Designing a minibinder against a fungal polysaccharide biosynthesis domain protein

A binder at this site had to satisfy two kinds of chemistry at once. The target, a polysaccharide biosynthesis domain-containing protein from Kickxellomycotina, presented nonpolar side chains on a helix and nearby strands, bordered by glutamates and exposed backbone. The problem was to cover the greasy surface while giving the polar groups suitable partners.

Target sequence, possibly one domain of the protein: MLPTAEETANLQEIEMQWAVKAMTHAEVYMGILKAKPAKNIKLTQMDEDIYVDFRTEFPTLNIKNLNELEDFKSEAAKKKWRDFVAKYENYITDYNFGSLVRINSDEEYTEKNSMFVLRIQFLCIEIARLKEGYNNGFYEPSN

Starting binder, a three-helix design of 64 residues: DKEKERLKKVFIEMVLEARKKFGAGSRKFKIVKRILLDIFKLRVAEAGGDEEIVREAERFYDSQ

Modelled complex:
């Protein structure tokens, strides 16, 4: 069933707003990584629970440098993520909202180093990066 | 088929709109068009997938 022209225009505007909001969120998050030591950063009230659950389900996922196909886009990965994400729909505000995750944790957000994911996926990856030390290099202390 | 072609048309329109709003070559445009490509690929996959339509969209994407 094809949407009407009005429905199409509304959907396009919403998607554009999502894209811009995801980009803005990424800029704010990068600023936080630069402003505070990683050990002092909390992303949610549930960071510890999310981290344990994430590493239980994804024990060997290489969070230092993500593999887009193997870690997210393969049928096996999609099934694991679908099951994982369903557990959080009642606990994470905006769990379905898209966020940008950096592919290589050593680099900032760029066209090639960014991937659009669900918010809970972003939280899993970035909480683990914070805890496992992969974000430590961004902190720029002020004297 | 028709739904996937519509998804491609919408993707192209949104990239051109983003280019107009943010400027060709700008950092904001580059990031936004990557997000739009990722969303497009998800929607095509939900519609049953189509490698040729994805390749066509990627050629357009690369030209921007």
């Amino acid at each position: 069933m094809l949407p009407t022209a009005e429905e199409t225009a509304n959907l396009q505007e919403i998607e554009m707003q999502w894209a811009v909001k995801a980009m803005t969120h990424a800029e704010v998050y990068m600023g936080i990584l630069k402003a505070k030591p990683a050990k002092n950063i909390k992303l949610t009230q549930m960071d510890e629970d999310i981290y344990v659950d994430f590493r239980t389900e994804f024990p060997t996922l290489n969070i230092k440098n993500l593999n887009e196909l193997e870690d997210f886009k393969s049928e096996a990965a999609k099934k694991k993520w679908r099951d994982f994400v369903a557990k959080y729909e009642n606990y994470i505000t905006d769990y379905n909202f898209g966020s940008l995750v950096r592919i290589n944790s050593d680099e900032e957000y760029t066209e090639k180093n960014s991937m659009f994911v669900l918010r809970i996926q972003f939280l899993c990856i970035e909480i683990a990066r914070l805890k496992e030390g992969y974000n430590n290099g961004f902190y720029e202390p002020s004297n | 088929d028709k739904e996937k072609e519509r998804l491609k048309k919408v993707f192209i329109e949104m990239v051109l709109e983003a280019r107009k709003k943010f400027g060709a070559g700008s950092r904001k445009f580059k990031i936004v068009k990557r997000i739009l490509l990722d969303i497009f690929k998800l929607r095509v996959a939900e519609a049953g997938g189509d490698e040729e339509i994805v390749r066509e969209a990627e050629r357009f994407y690369d030209s921007q």

All structures and outcomes here were computed from structure predictions, and none was measured in an assay. Each candidate was made from the working design, the best one so far, and compared with it. Mutations always refer to the binder.

1. M14Y replaced a methionine in helix 1 that lay against target Q12, E15 and M16. The candidate was a poorer predicted binder and was set aside. Tyrosine made a hydrogen bond to the backbone of target Q12 but lost M16, and binder V10 parted from Q12. The rigid ring probably fitted this stretch less well than a flexible chain.

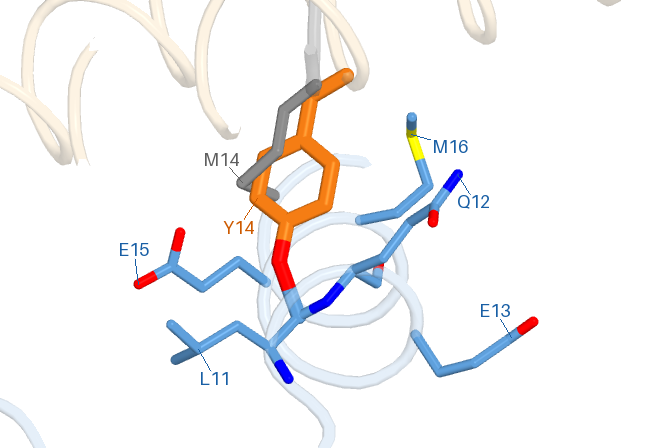
M14Y beside target Q12, E15 and M16, with the old side chain in gray, the new one in orange and target residues in blue. Only one of the repeated predictions is pictured each time, with dashes for its possible hydrogen bonds; the text follows the consensus of the predictions, so the two can differ.

2. K30R and I35V were made together in helix 2, where K30 touched target E111 and I35 met target A19, L100 and F116. The result was a poorer predicted binder, and neither mutation was kept. Both new side chains retained those partners, while binder I31 gained target Y109 and binder L36 gained target A19. The contacts did not explain the decline, and neither mutation could be singled out.

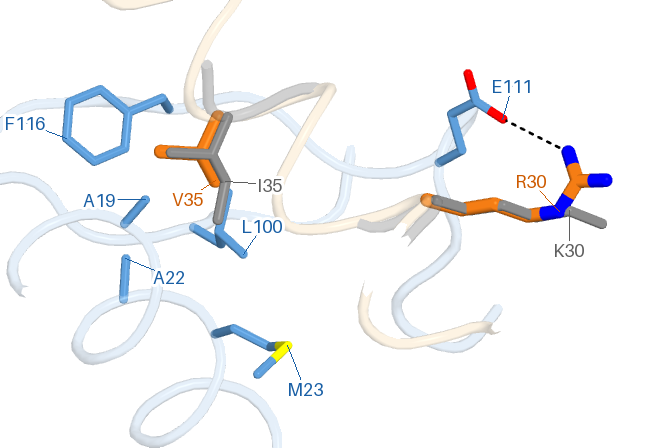
I35V and K30R with target A19, L100, E111 and F116.

3. L36V shortened a helix 2 leucine that only grazed target M16 and A19. Predicted binding was essentially unchanged, so leucine stayed. Valine still brushed target A19, and the marginal contact with M16 had apparently been worth little.

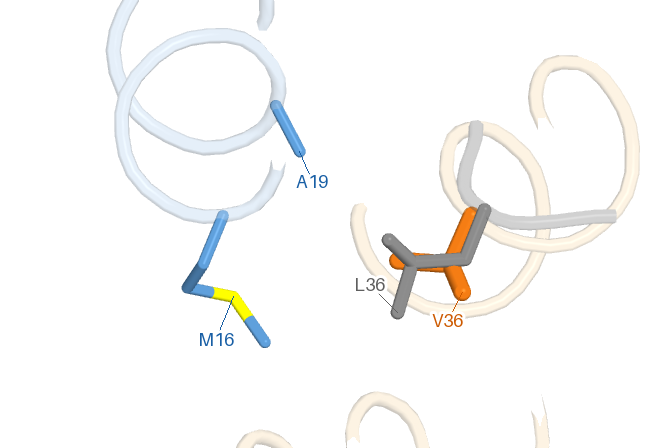
L36V near target M16 and A19.

4. D38F removed a helix 2 aspartate that rested against target F116 and hydrogen-bonded to its backbone, while lying near the like charge of target E68. This candidate was a far poorer predicted binder and was dropped. Phenylalanine still touched target F116, but the hydrogen bond was gone and binder I39 lost its own contact with F116. A bulky ring may have disturbed the local fit enough to outweigh any relief from charge repulsion.

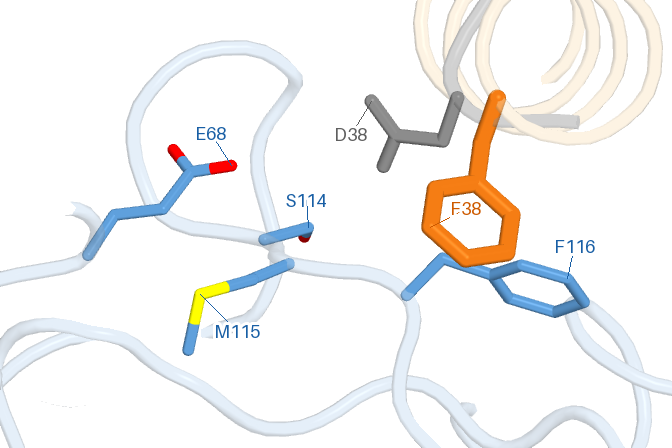
D38F with target E68, S114, M115 and F116.

5. R34H changed a helix 2 arginine that formed a salt bridge with target E68 and hydrogen bonds to the backbone of target E111 and S114. A far poorer predicted binder resulted, and arginine was retained. The complex could not be modelled reliably, so no new contacts could be assigned. Histidine is shorter and mostly uncharged at neutral pH, which plausibly left it ill suited to this acidic site.

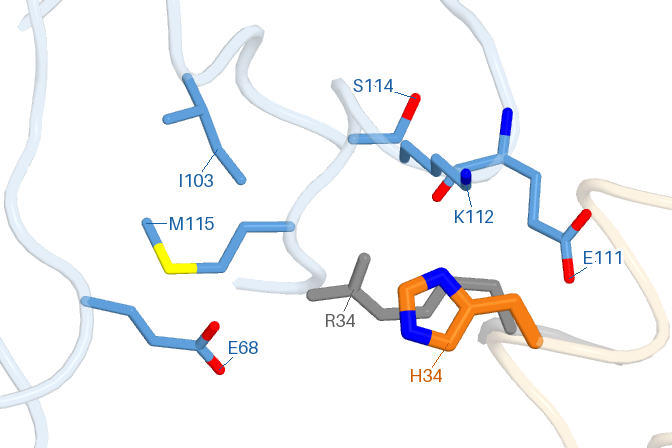
R34H near target E68, E111 and S114.

6. E3D trimmed a glutamate at the start of helix 1 that had only a glancing contact with target L2. The candidate was neither a better nor a poorer predicted binder and was not adopted. Aspartate kept the charge and the same faint contact, as might be expected at the rim of an interface.

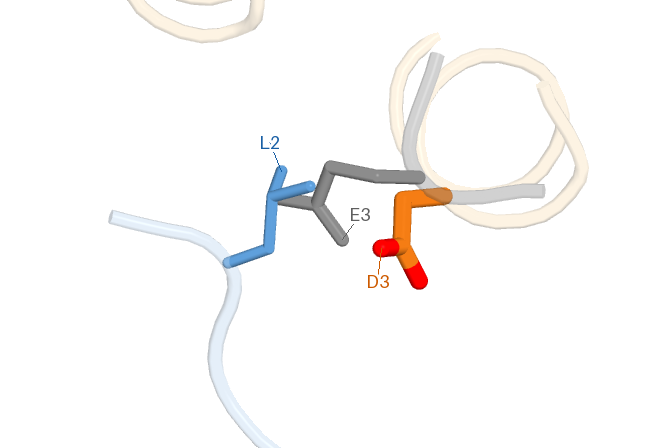
E3D beside target L2.

7. I31L exchanged a helix 2 isoleucine, which leaned on target M23, for its isomer. This gave a better predicted binder, which became the working design. Leucine kept target M23 and also reached Y109 and T110 in a target loop. Binder F22, I35 and L36 gained contacts with target M23, A22 and A19, respectively. Moving the branch farther from the backbone probably let the side chain span the target's helix and loop, and leucine also favors helical structure more than isoleucine does.

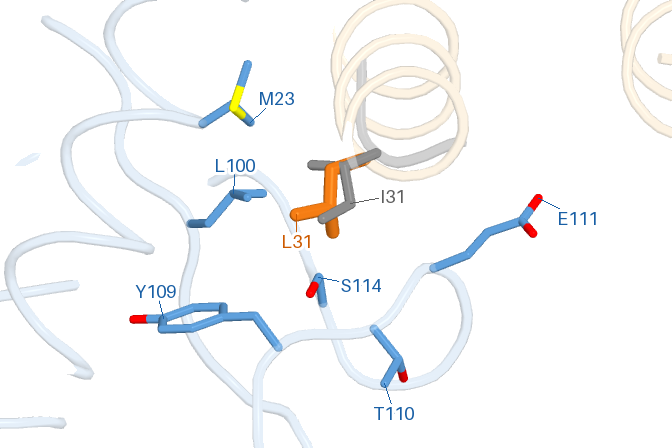
I31L among target M23, L100, Y109 and T110.

8. I35A cut back an isoleucine that now touched target A19, A22, M23, L100 and F116. The candidate was a better predicted binder, and the mutation was carried forward. Alanine touched only target A19 and F116, but its neighbors gained: binder K28 formed a salt bridge with target E27, V32 reached target V20, and R34 settled against target S114. The small side chain may have let helix 2 sit more snugly. Valine had brought no benefit in candidate 2, though it was still branched and was tested alongside K30R and without L31.

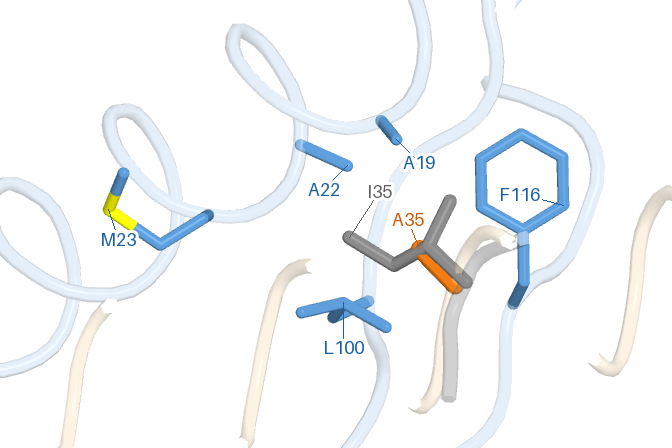
I35A with target A19, A22, M23, L100 and F116.

9. R34K altered the arginine that paired with target E68, bonded to the backbone of target E111 and S114, and lay along S114. Predicted binding stayed about level, and the working design kept arginine. Lysine retained only the hydrogen bond to the target S114 backbone. The E68 salt bridge therefore seemed dispensable, provided a long, positive side chain remained.

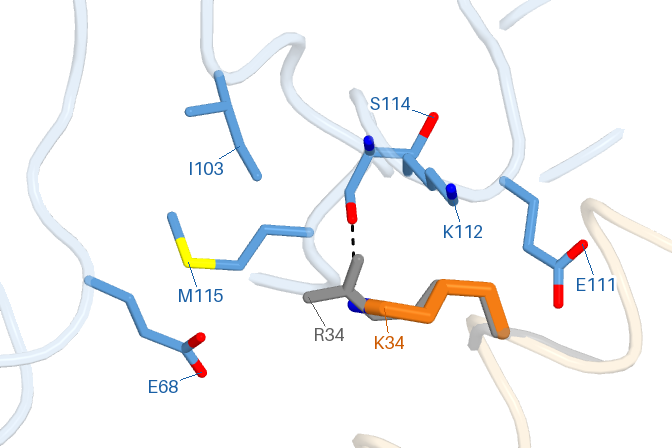
R34K near target E68, E111 and S114.

10. E17L and A35L placed leucines in helices 1 and 2, where E17 had touched target M16 and A35 had touched target A19 and F116. The pair made a far poorer predicted binder and was discarded. L17 only skimmed target Q12 and M16. L35 added target A22, M23 and L100, but the contacts that binder K28, V32 and R34 had gained in candidate 8 disappeared. That reversal suggested crowding at position 35, although E17L could have shared the responsibility.

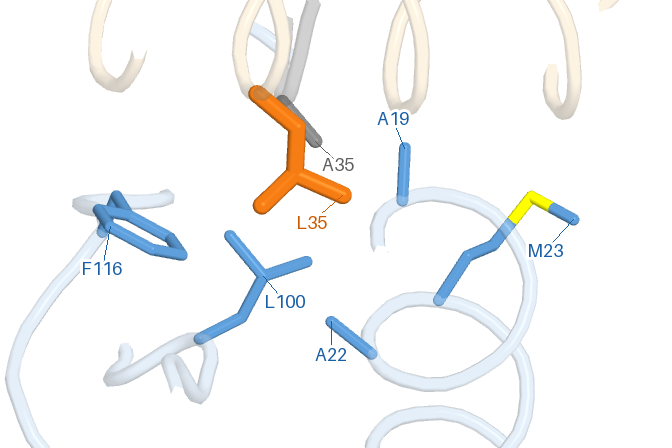
A35L with target A19, A22, M23, L100 and F116.

11. R34K was combined with I53V. The arginine had engaged target E68, E111 and S114, whereas I53 in helix 3 had no consistent target partner. The candidate was a comparable predicted binder, and the working design stood. Lysine again bonded only to the target S114 backbone, and valine made no lasting contact. Since R34K alone had been neutral, I53V appeared to add little.

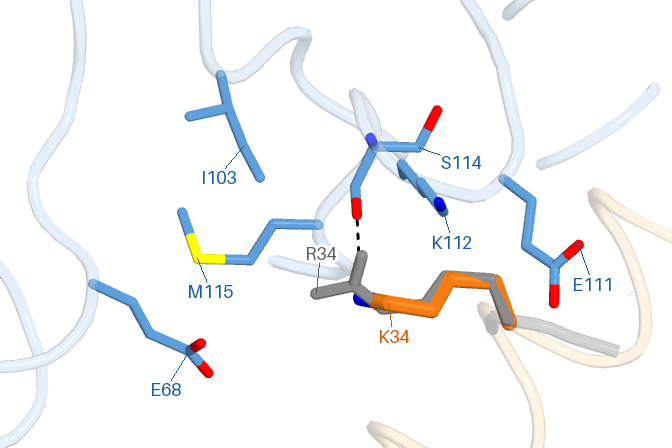
R34K with target E68, E111, K112 and S114.

12. K28F and Y61K replaced a helix 2 lysine that touched target M23 and formed a salt bridge with E27, and a helix 3 tyrosine that contacted and hydrogen-bonded to target E111. Together they yielded a far poorer predicted binder and were rejected. No dependable binding arrangement emerged. Losing the charge at 28 or the aromatic side chain at 61 might have been responsible, but the two could not be separated.

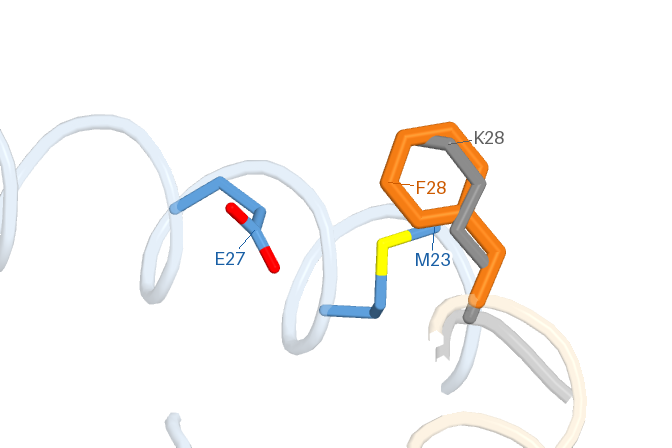
K28F near target M23 and E27.

13. R34M substituted a neutral chain for the arginine that linked target E68 with the backbone of target E111 and S114. The candidate was a poorer predicted binder and went no further. Methionine nestled against target L100, S114 and M115 but made none of the polar bonds. Taken with histidine and lysine, this suggested that a long, flexible chain could preserve the fit, while a positive, hydrogen-bonding tip was needed for the full benefit.

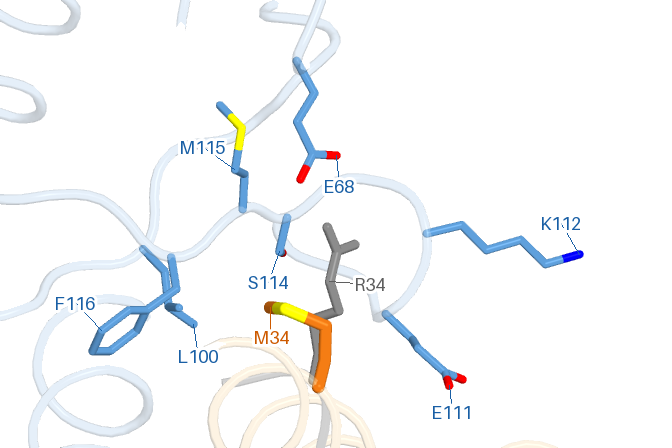
R34M among target E68, L100, S114 and M115.

14. K28R and D38S changed the lysine that met target M23 and E27 and the aspartate that touched target F116 and bonded to its backbone. Predicted binding hardly moved, and neither was taken forward. Arginine preserved the lysine's contacts, including the salt bridge. Serine touched target F116 without the hydrogen bond and removed the like charge near target E68, while binder R34 lost its bond to the target E111 backbone. Gains and losses may have cancelled, but the result hinted that bulk, more than the missing hydrogen bond, had hurt D38F.

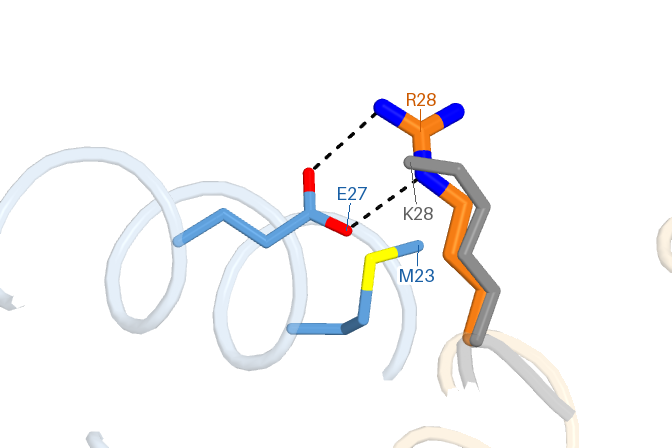
K28R beside target M23 and E27.

15. V10M and M14Q altered helix 1, where V10 touched target Q12 and M14 lay against target Q12, E15 and M16. The outcome was a better predicted binder, and both mutations entered the working design. M10 extended across target T8, L11 and Q12. Q14 gave up target M16 but hydrogen-bonded to E15 and the Q12 backbone. Binder R6 also reached target T8, although binder E17 came near the like charge of target E13. Tyrosine at 14 had made the same backbone bond without benefit, so the gain more likely came from the bond to E15, the reach of M10, or both.

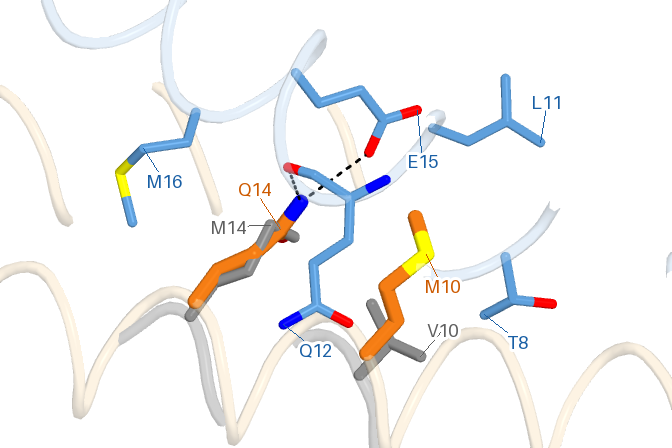
M14Q and V10M along target T8, L11, Q12, E15 and M16.

16. E3F and V32L enlarged the glutamate that grazed target L2 and the helix 2 valine that sat against target A19, V20 and M23. This was a far poorer predicted binder, and the working design was unchanged. F3 touched target P3, and L32 traded target M23 for M16. Binder I39 gained target A19, but binder A18 lost target M16 and binder F22 lost target V20 and M23. Leucine may have wedged helix 1 away from the target, though a contribution from E3F could not be excluded.

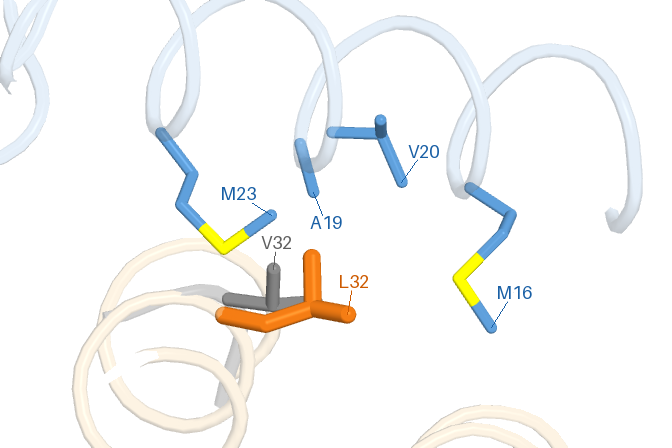
V32L with target M16, A19, V20 and M23.

The best design overall was candidate 15, carrying V10M, M14Q, I31L and I35A. It was a far better predicted binder than the start, and its interface was modelled with confidence.

Final sequence: DKEKERLKKMFIEQVLEARKKFGAGSRKFKLVKRALLDIFKLRVAEAGGDEEIVREAERFYDSQ

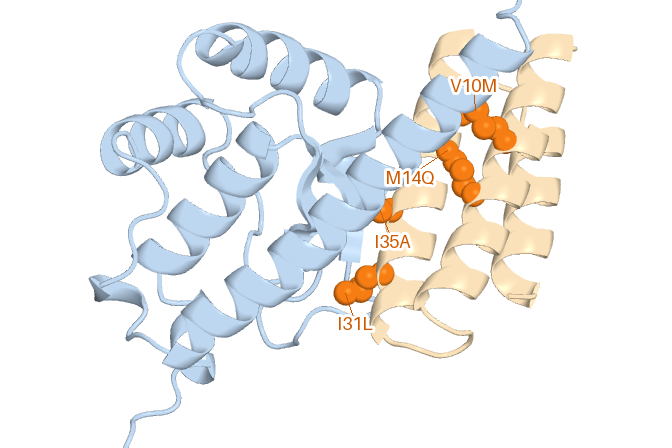
The final complex, with the target in pale blue, the binder in pale orange and side chains that differ from the start as orange spheres.

For this target, the predictions favored a closely fitted helix 2 with charged flanks. Leucine at binder position 31 reached target M23, L100, Y109 and T110, alanine at 35 faced target A19 and F116, and valine at 32 covered target A19, V20 and M23. Position 34 called for arginine or lysine near the target S114 backbone. Position 38 suited a small polar residue, and 28 held a positive partner for target E27. In helix 1, methionine at 10 and glutamine at 14 were favored as a pair along target T8 to E15. Binder R27, K33 and R43 also formed salt bridges with target E108, E111 and E15, respectively, but were never varied.

The predictions argued against aromatic rings at 14 and 38 and against histidine or methionine at 34. Less certainly, because the mutations came in pairs, they disfavored leucine at 32 or 35 and replacing K28 and Y61 with phenylalanine and lysine. A side chain appeared most useful when it suited its own partners and left its neighbors room to reach theirs.